Side-chain swaps in a minibinder against a bacterial Roadblock/LAMTOR2 protein

The target was a bacterial Roadblock/LAMTOR2 domain-containing protein, possibly a single domain of it. The site comprised helices presenting nonpolar and charged side chains, an adjoining strand and nearby loops. The binder had 82 residues. All structures and changes in binding were computed, and none was checked by experiment.

Target sequence: MADINDICSEIVRNVDGALGCAVVDLNSGLLLGVSHNVPYFTQSYLDAVAAAAVDMFRGRTVTAVEDMISNMRGSPKKHMIKEVQMTTDNTMHFMIVLPDKPNSLVVLVTSKKVNLGMGWSSLRMALPKLNPLCP

Starting binder: MSDEEFEERIREALREALEGLAERLAEFDEDIELVLVFKYDDDDDEIEGPARARTSDLEAMVDGFFDAVMKILRAAEDDDDN

A model of the two together, with the target as the first chain:
């Protein structure tokens, strides 16, 4: 049975231009699994990526929006952000929340030359494999 | 509350969150363009956040996110009325 690290490694191998893949616990900001093929993915770098992801998916920005929508609807709306795409000068980041595990986030980092469809497709195909392994 | 007060509260929340995000991303020592794709429930409507906001230009990030938030709120009002 593959573990989370094995599935991350599979994603990295299957996407041309992939640099790394990780699964983040949005409650704690800790990595549940990781695979990468570049030496500059230090623990400090990975921690910064995870912290940024937590802020984007559960931070004050999205919480403020959710609170406003909830007030307008008269009923709670939470965890509305499902996917984020982040671009730097050199990298593309694909982030998606597991459908049945709302506090588990998959992050794929690639070069800018990546086929965007392949990046998203590879992540989406991995979700059923990750779902039973994540909390 | 007035429309202006409501919008200012949104901008204050966005500014605080985006300052924190920019500080974390500064460790990459790269200029970062942040593009957010929101999937709000099951609709097909994708709303991109600040399309070309750099982490070194906080107010541009705030403006882009604010525009995205207002689009989400308008879309949510239409859904809520059904």

Initially, the binder's first helix lay along the target's helices, from M68 past T61 and M56 to Y45. Its strand ran beside target K82 to T87, and its second helix met target T61, V65 and I69. Each step applied swaps to the best design so far and was compared with it.

The first step, A13V+V37G, was neither favored nor disfavored by the calculation. In the first helix, valine reached target M68, where alanine had only grazed target A64. In the strand, G37 made backbone hydrogen bonds with target K82 and E83, replacing a faint contact with E83. These gains brought no net benefit, and the starting design was kept.

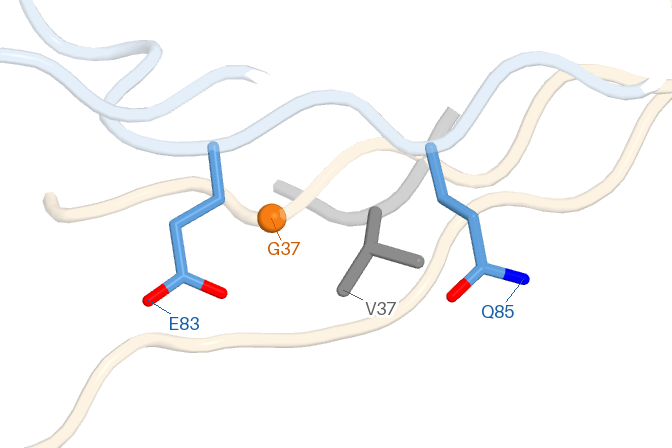
Binder V37G near target E83 and Q85, with the old side chain gray, the new one orange and target residues blue. Dashes in these pictures mark polar contacts in a single prediction; only those that persist from model to model count as bonds in the text.

F28Y, at the end of the first helix, also left the prediction about level. Phenylalanine had rested against target Y45, A48 and V49, whereas tyrosine held only A48. The added hydroxyl found no hydrogen-bond partner on the target, and the swap was dropped.

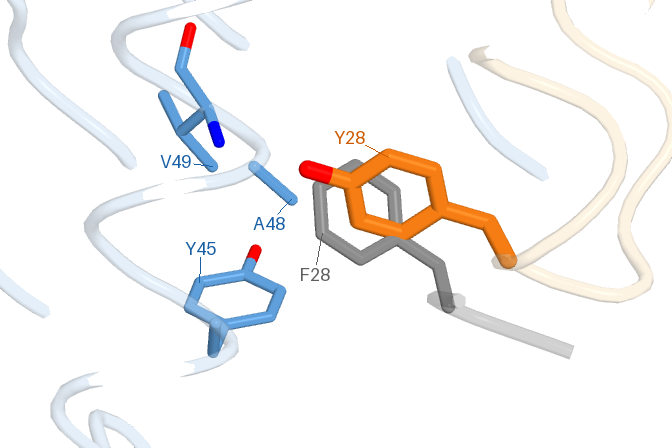
Binder F28Y with target Y45, A48 and V49.

A17F+Y40F was favored by the calculation and became the best design so far. In the first helix, A17 had touched target R60 and T61, while F17 lay against target M56, T61, V62 and I81, suggesting that the ring filled a largely nonpolar space. In the strand, F40 gave up tyrosine's hydrogen bond to target R73, kept target I69 and K77, and added M80. The pose also shifted, and binder D29 gained a hydrogen bond to the backbone of target D89. Neither swap could be credited alone.

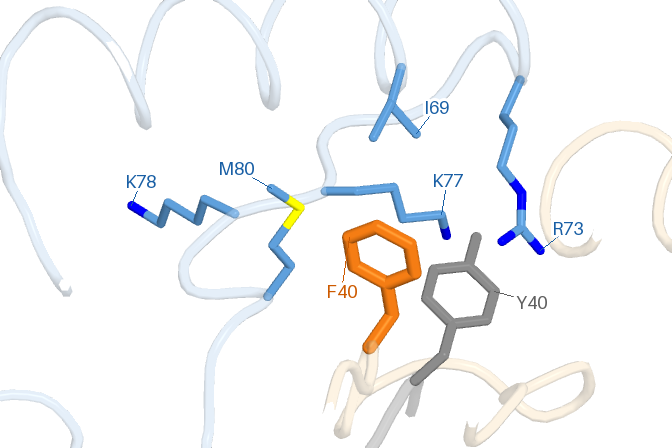
Binder Y40F with target I69, R73, K77, K78 and M80, the old binder laid onto the new pose.

The calculation strongly disfavored L21M+V69A. L21 in the first helix had contacted target M56, and V69 in the second had contacted target I69. The variant could not be placed reliably, so its contacts were unknown. A more flexible chain and a smaller one may have loosened the hydrophobic fit, and both were discarded.

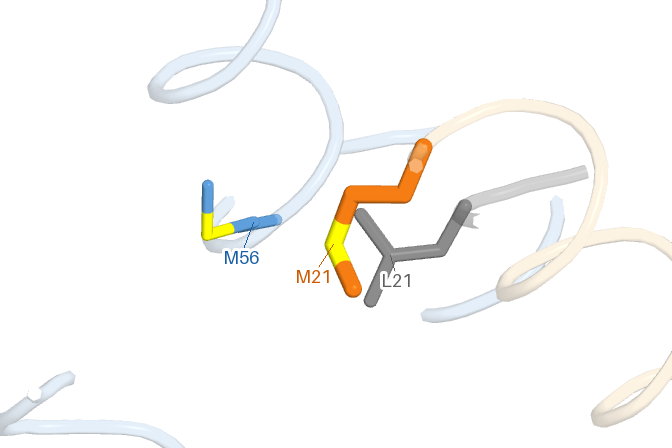
Binder L21M beside target M56.

I10L, early in the first helix, was favored and carried forward. Isoleucine had sat against target M68, whereas leucine only brushed target V65, M68 and I69. Elsewhere, binder R24 settled against target D55, and binder D42 formed a salt bridge with target K82. The lighter contact at position 10 did not itself explain the gain, though leucine's greater preference for helices may have helped.

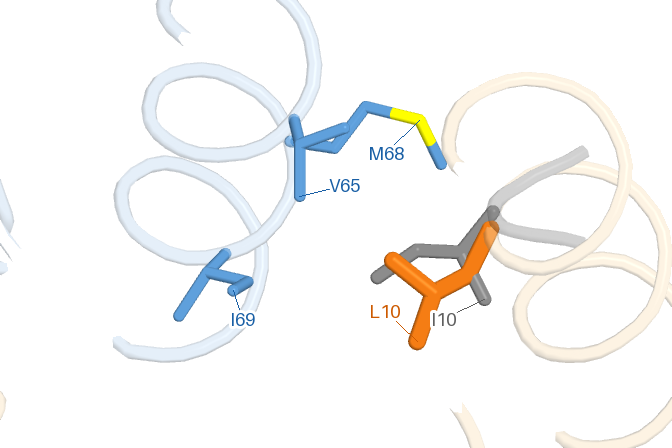
Binder I10L with target V65, M68 and I69.

F17L+K39F was heavily disfavored and was dropped. Leucine kept target T61 and V62 but lost M56 and I81. In the strand, F39 preserved lysine's backbone hydrogen bond to target M80 and its contact with target K82, although the salt bridge from binder D42 disappeared. The shorter reach at position 17 was a plausible cause, but was not isolated.

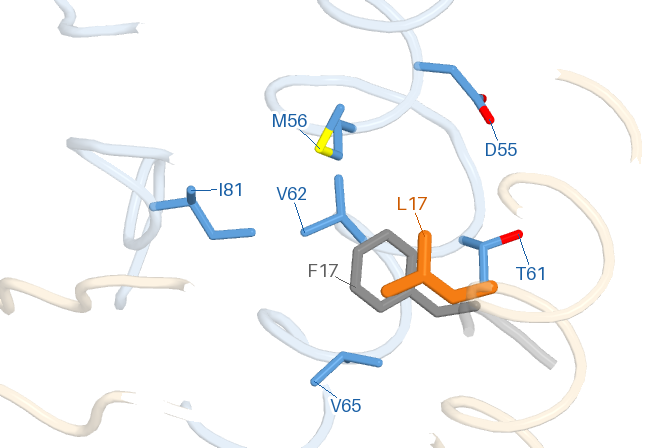
Binder F17L with target D55, M56, T61, V62, V65 and I81.

For E16R+K39E, the calculation showed no clear preference, and the best design so far stood. In the first helix, R16 lost glutamate's salt bridge to target R60 and only skimmed target T61. E39 retained the contacts with target M80 and K82, while binder D42 again lost its salt bridge. Either these charge pairs mattered little, or a negative charge near target K82 offset their loss.

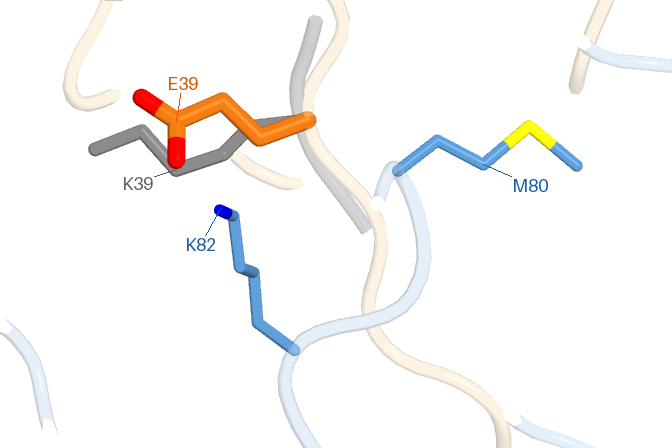
Binder K39E with target M80 and K82.

F17Y+V69E was disfavored and set aside. Tyrosine hydrogen-bonded to the backbone of target M56 and kept M56, T61 and V62, but lost I81. E69 lightly touched target I69, as valine by then did, and also M80. The D42 salt bridge was lost as well. Both swaps put polar groups in mostly nonpolar surroundings, where shedding water may have cost more than the new bond returned.

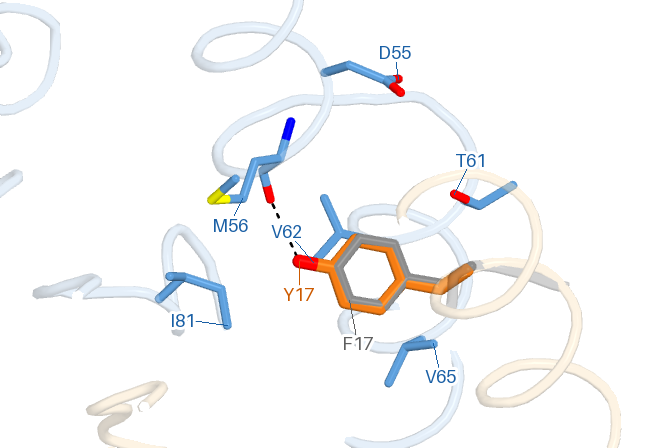
Binder F17Y with target D55, M56, T61, V62, V65 and I81.

The calculation weighed heavily against A13Y+E16V+F17V+L36E, which yielded no trustworthy placement and was discarded. In the first helix, the swaps added bulk beside target V65 and M68, removed the charge paired with target R60, and shrank the side chain that had reached target M56 and I81. In the strand, a charge replaced the leucine against target V84. Any of these could have contributed.

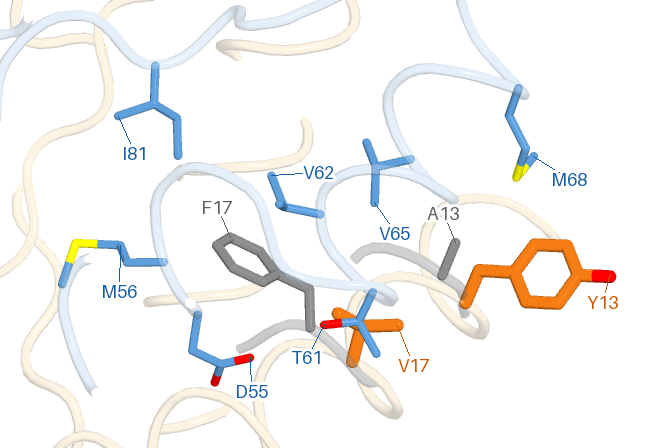
Binder F17V and A13Y with target D55, M56, T61, V62, V65, M68 and I81, the variant laid onto the earlier design's pose.

L21F was disfavored, so leucine stayed. Both side chains contacted target M56, and the ring gained no further partner. The contacts did not explain the loss, though this position may suit leucine's particular shape.

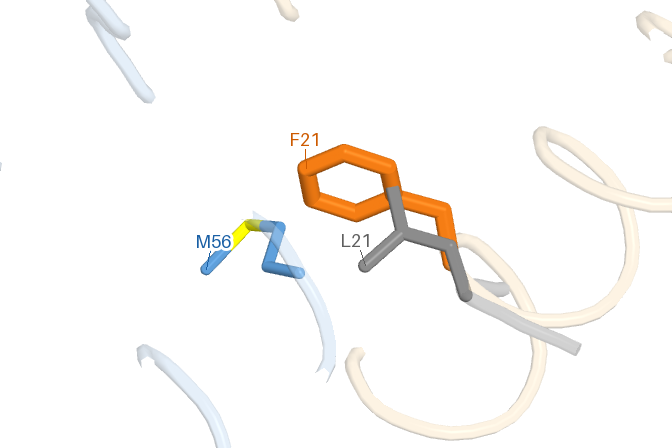
Binder L21F beside target M56.

E16K+D31E+V37I+K39M was likewise disfavored and dropped. K16 lost the salt bridge to target R60. In the strand, I37 and M39 touched target I81 and M80, respectively, but the backbone hydrogen bonds these positions had made to target M80, K82 and E83 were gone. In the preceding loop, E31 hydrogen-bonded to target D89 while bringing like charges together, and binder D29 lost target T88 and D89. Disturbed strand pairing was one possible explanation.

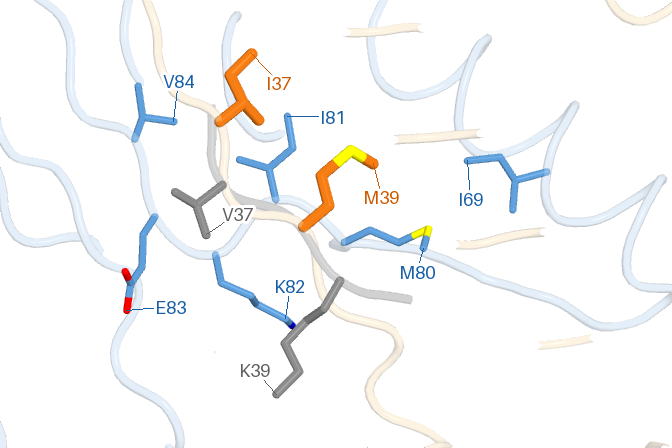
Binder V37I and K39M with target I69, M80, I81, K82, E83 and V84.

V37Y made no appreciable difference to the calculation and was not kept. Like valine, tyrosine lay against target E83 and made backbone hydrogen bonds with target K82 and E83, although binder F40 lost target K77. This strand position appeared to work mainly through its backbone.

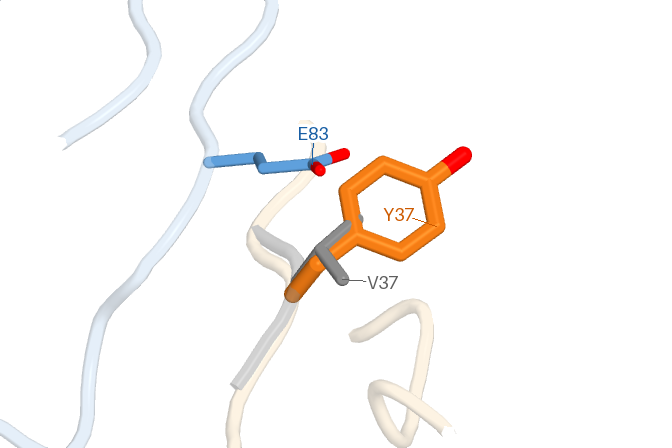
Binder V37Y beside target E83.

R24L+E33D was sharply disfavored and discarded. In the first helix, leucine kept contact with target A52 and D55 but could not form arginine's salt bridge to D55. At the start of the strand, D33 retained the backbone hydrogen bond to target T87, yet binder D29 lost target T88 and D89. The missing positive charge, the rearranged loop or both may have been responsible.

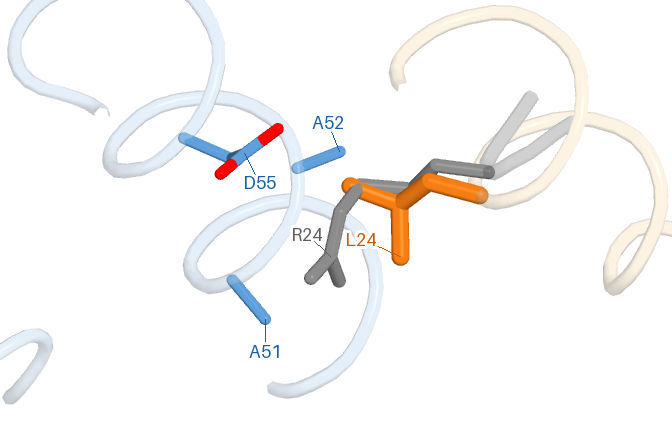
Binder R24L with target A51, A52 and D55.

F6Q+R24K+L73V+A76G was strongly favored by the calculation and became the best design so far. Near the start of the first helix, Q6 kept target M72 but released M68. K24 stayed against target D55, though without the salt bridge or the contact with A52. In the second helix, V73 nestled against target I69 and M72, where leucine had only grazed I69 and R73. G76, in the following loop, touched target R73 as lightly as alanine had. Binder L10 also gained target M72, and the backbone of binder I72 hydrogen-bonded to target R73. Smaller residues may have let this end sit closer, but no swap was isolated.

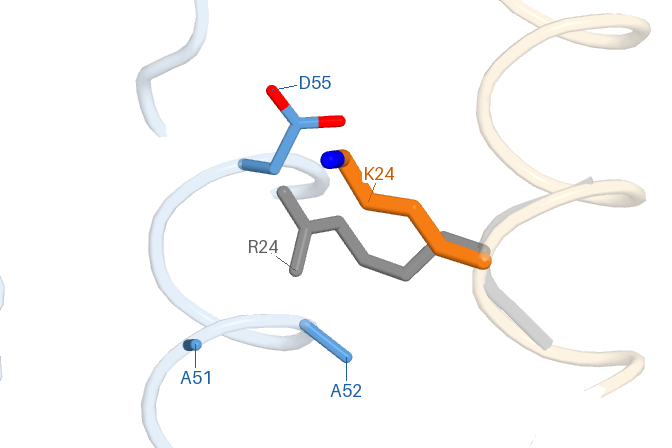
Binder R24K with target A51, A52 and D55.

The calculation disfavored G76Y, and glycine was retained. Tyrosine turned a faint contact with target R73 into a firm one and hydrogen-bonded to its backbone. The added contacts did not account for the outcome; the loop may have needed a small or flexible residue.

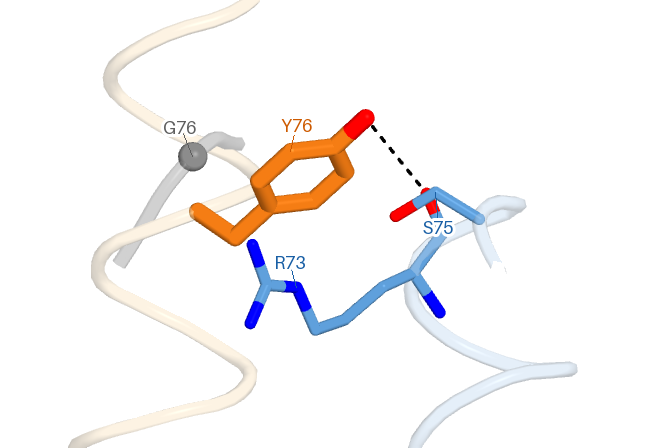
Binder G76Y with target R73 and S75.

R9Q+L21I+E33D+A75L was disfavored by a wide margin and dropped. In the first helix, Q9 still brushed target M68 and I21 still met target M56. In the second, L75 lost alanine's slight contact with target R73. D33 kept its backbone bond to target T87, but binder D29 again lost target T88 and D89. That repeated loss cast suspicion on E33D, although it was never tried alone.

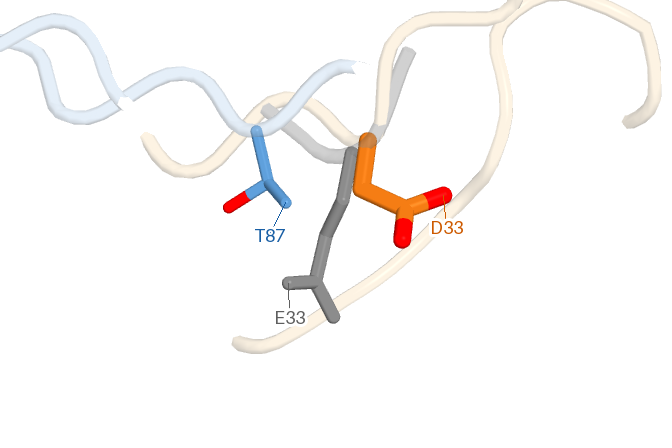
Binder E33D beside target T87.

The best design overall carried F6Q+I10L+A17F+R24K+Y40F+L73V+A76G. It was strongly favored over the start, and its interface was predicted with confidence.

Final binder: MSDEEQEERLREALREFLEGLAEKLAEFDEDIELVLVFKFDDDDDEIEGPARARTSDLEAMVDGFFDAVMKIVRAGEDDDDN

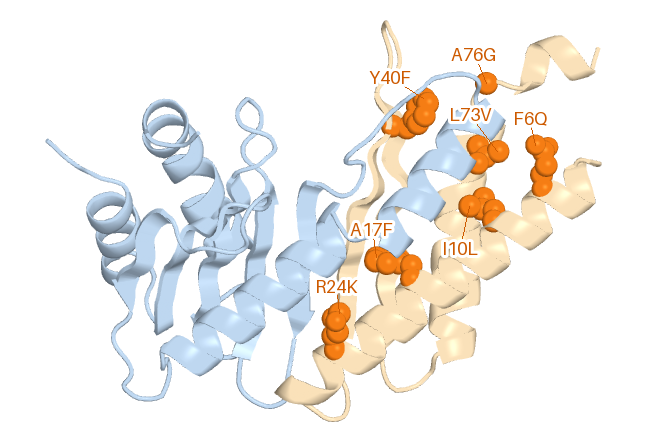
The final complex, with the target pale blue, the binder pale orange and side chains that differ from the start as orange spheres.

The predictions favored a binder that covered the target's helices with well-fitted nonpolar side chains: phenylalanine at 17 against target M56, V62 and I81, leucine at 21 against M56, and leucine at 10 and valine at 73 near M72. Binder F28 and F40 flanked this surface, though neither was shown to be essential. The favored designs also paired their strand with the target's, through backbone bonds at binder 33, 35, 37 and 39 in the final design, with binder L34, L36 and F38 against target M86, V84 and I81. They kept a positive residue at 24 near target D55 and a small one at 76, while charges at 16 and 39 could be reversed together.

The predictions argued against phenylalanine at 21 and tyrosine at 76. Less certainly, because the swaps came in groups, they discouraged smaller or more polar residues at 17 and 69, methionine or isoleucine at 21, a charge at 36, leucine at 24 and aspartate at 33.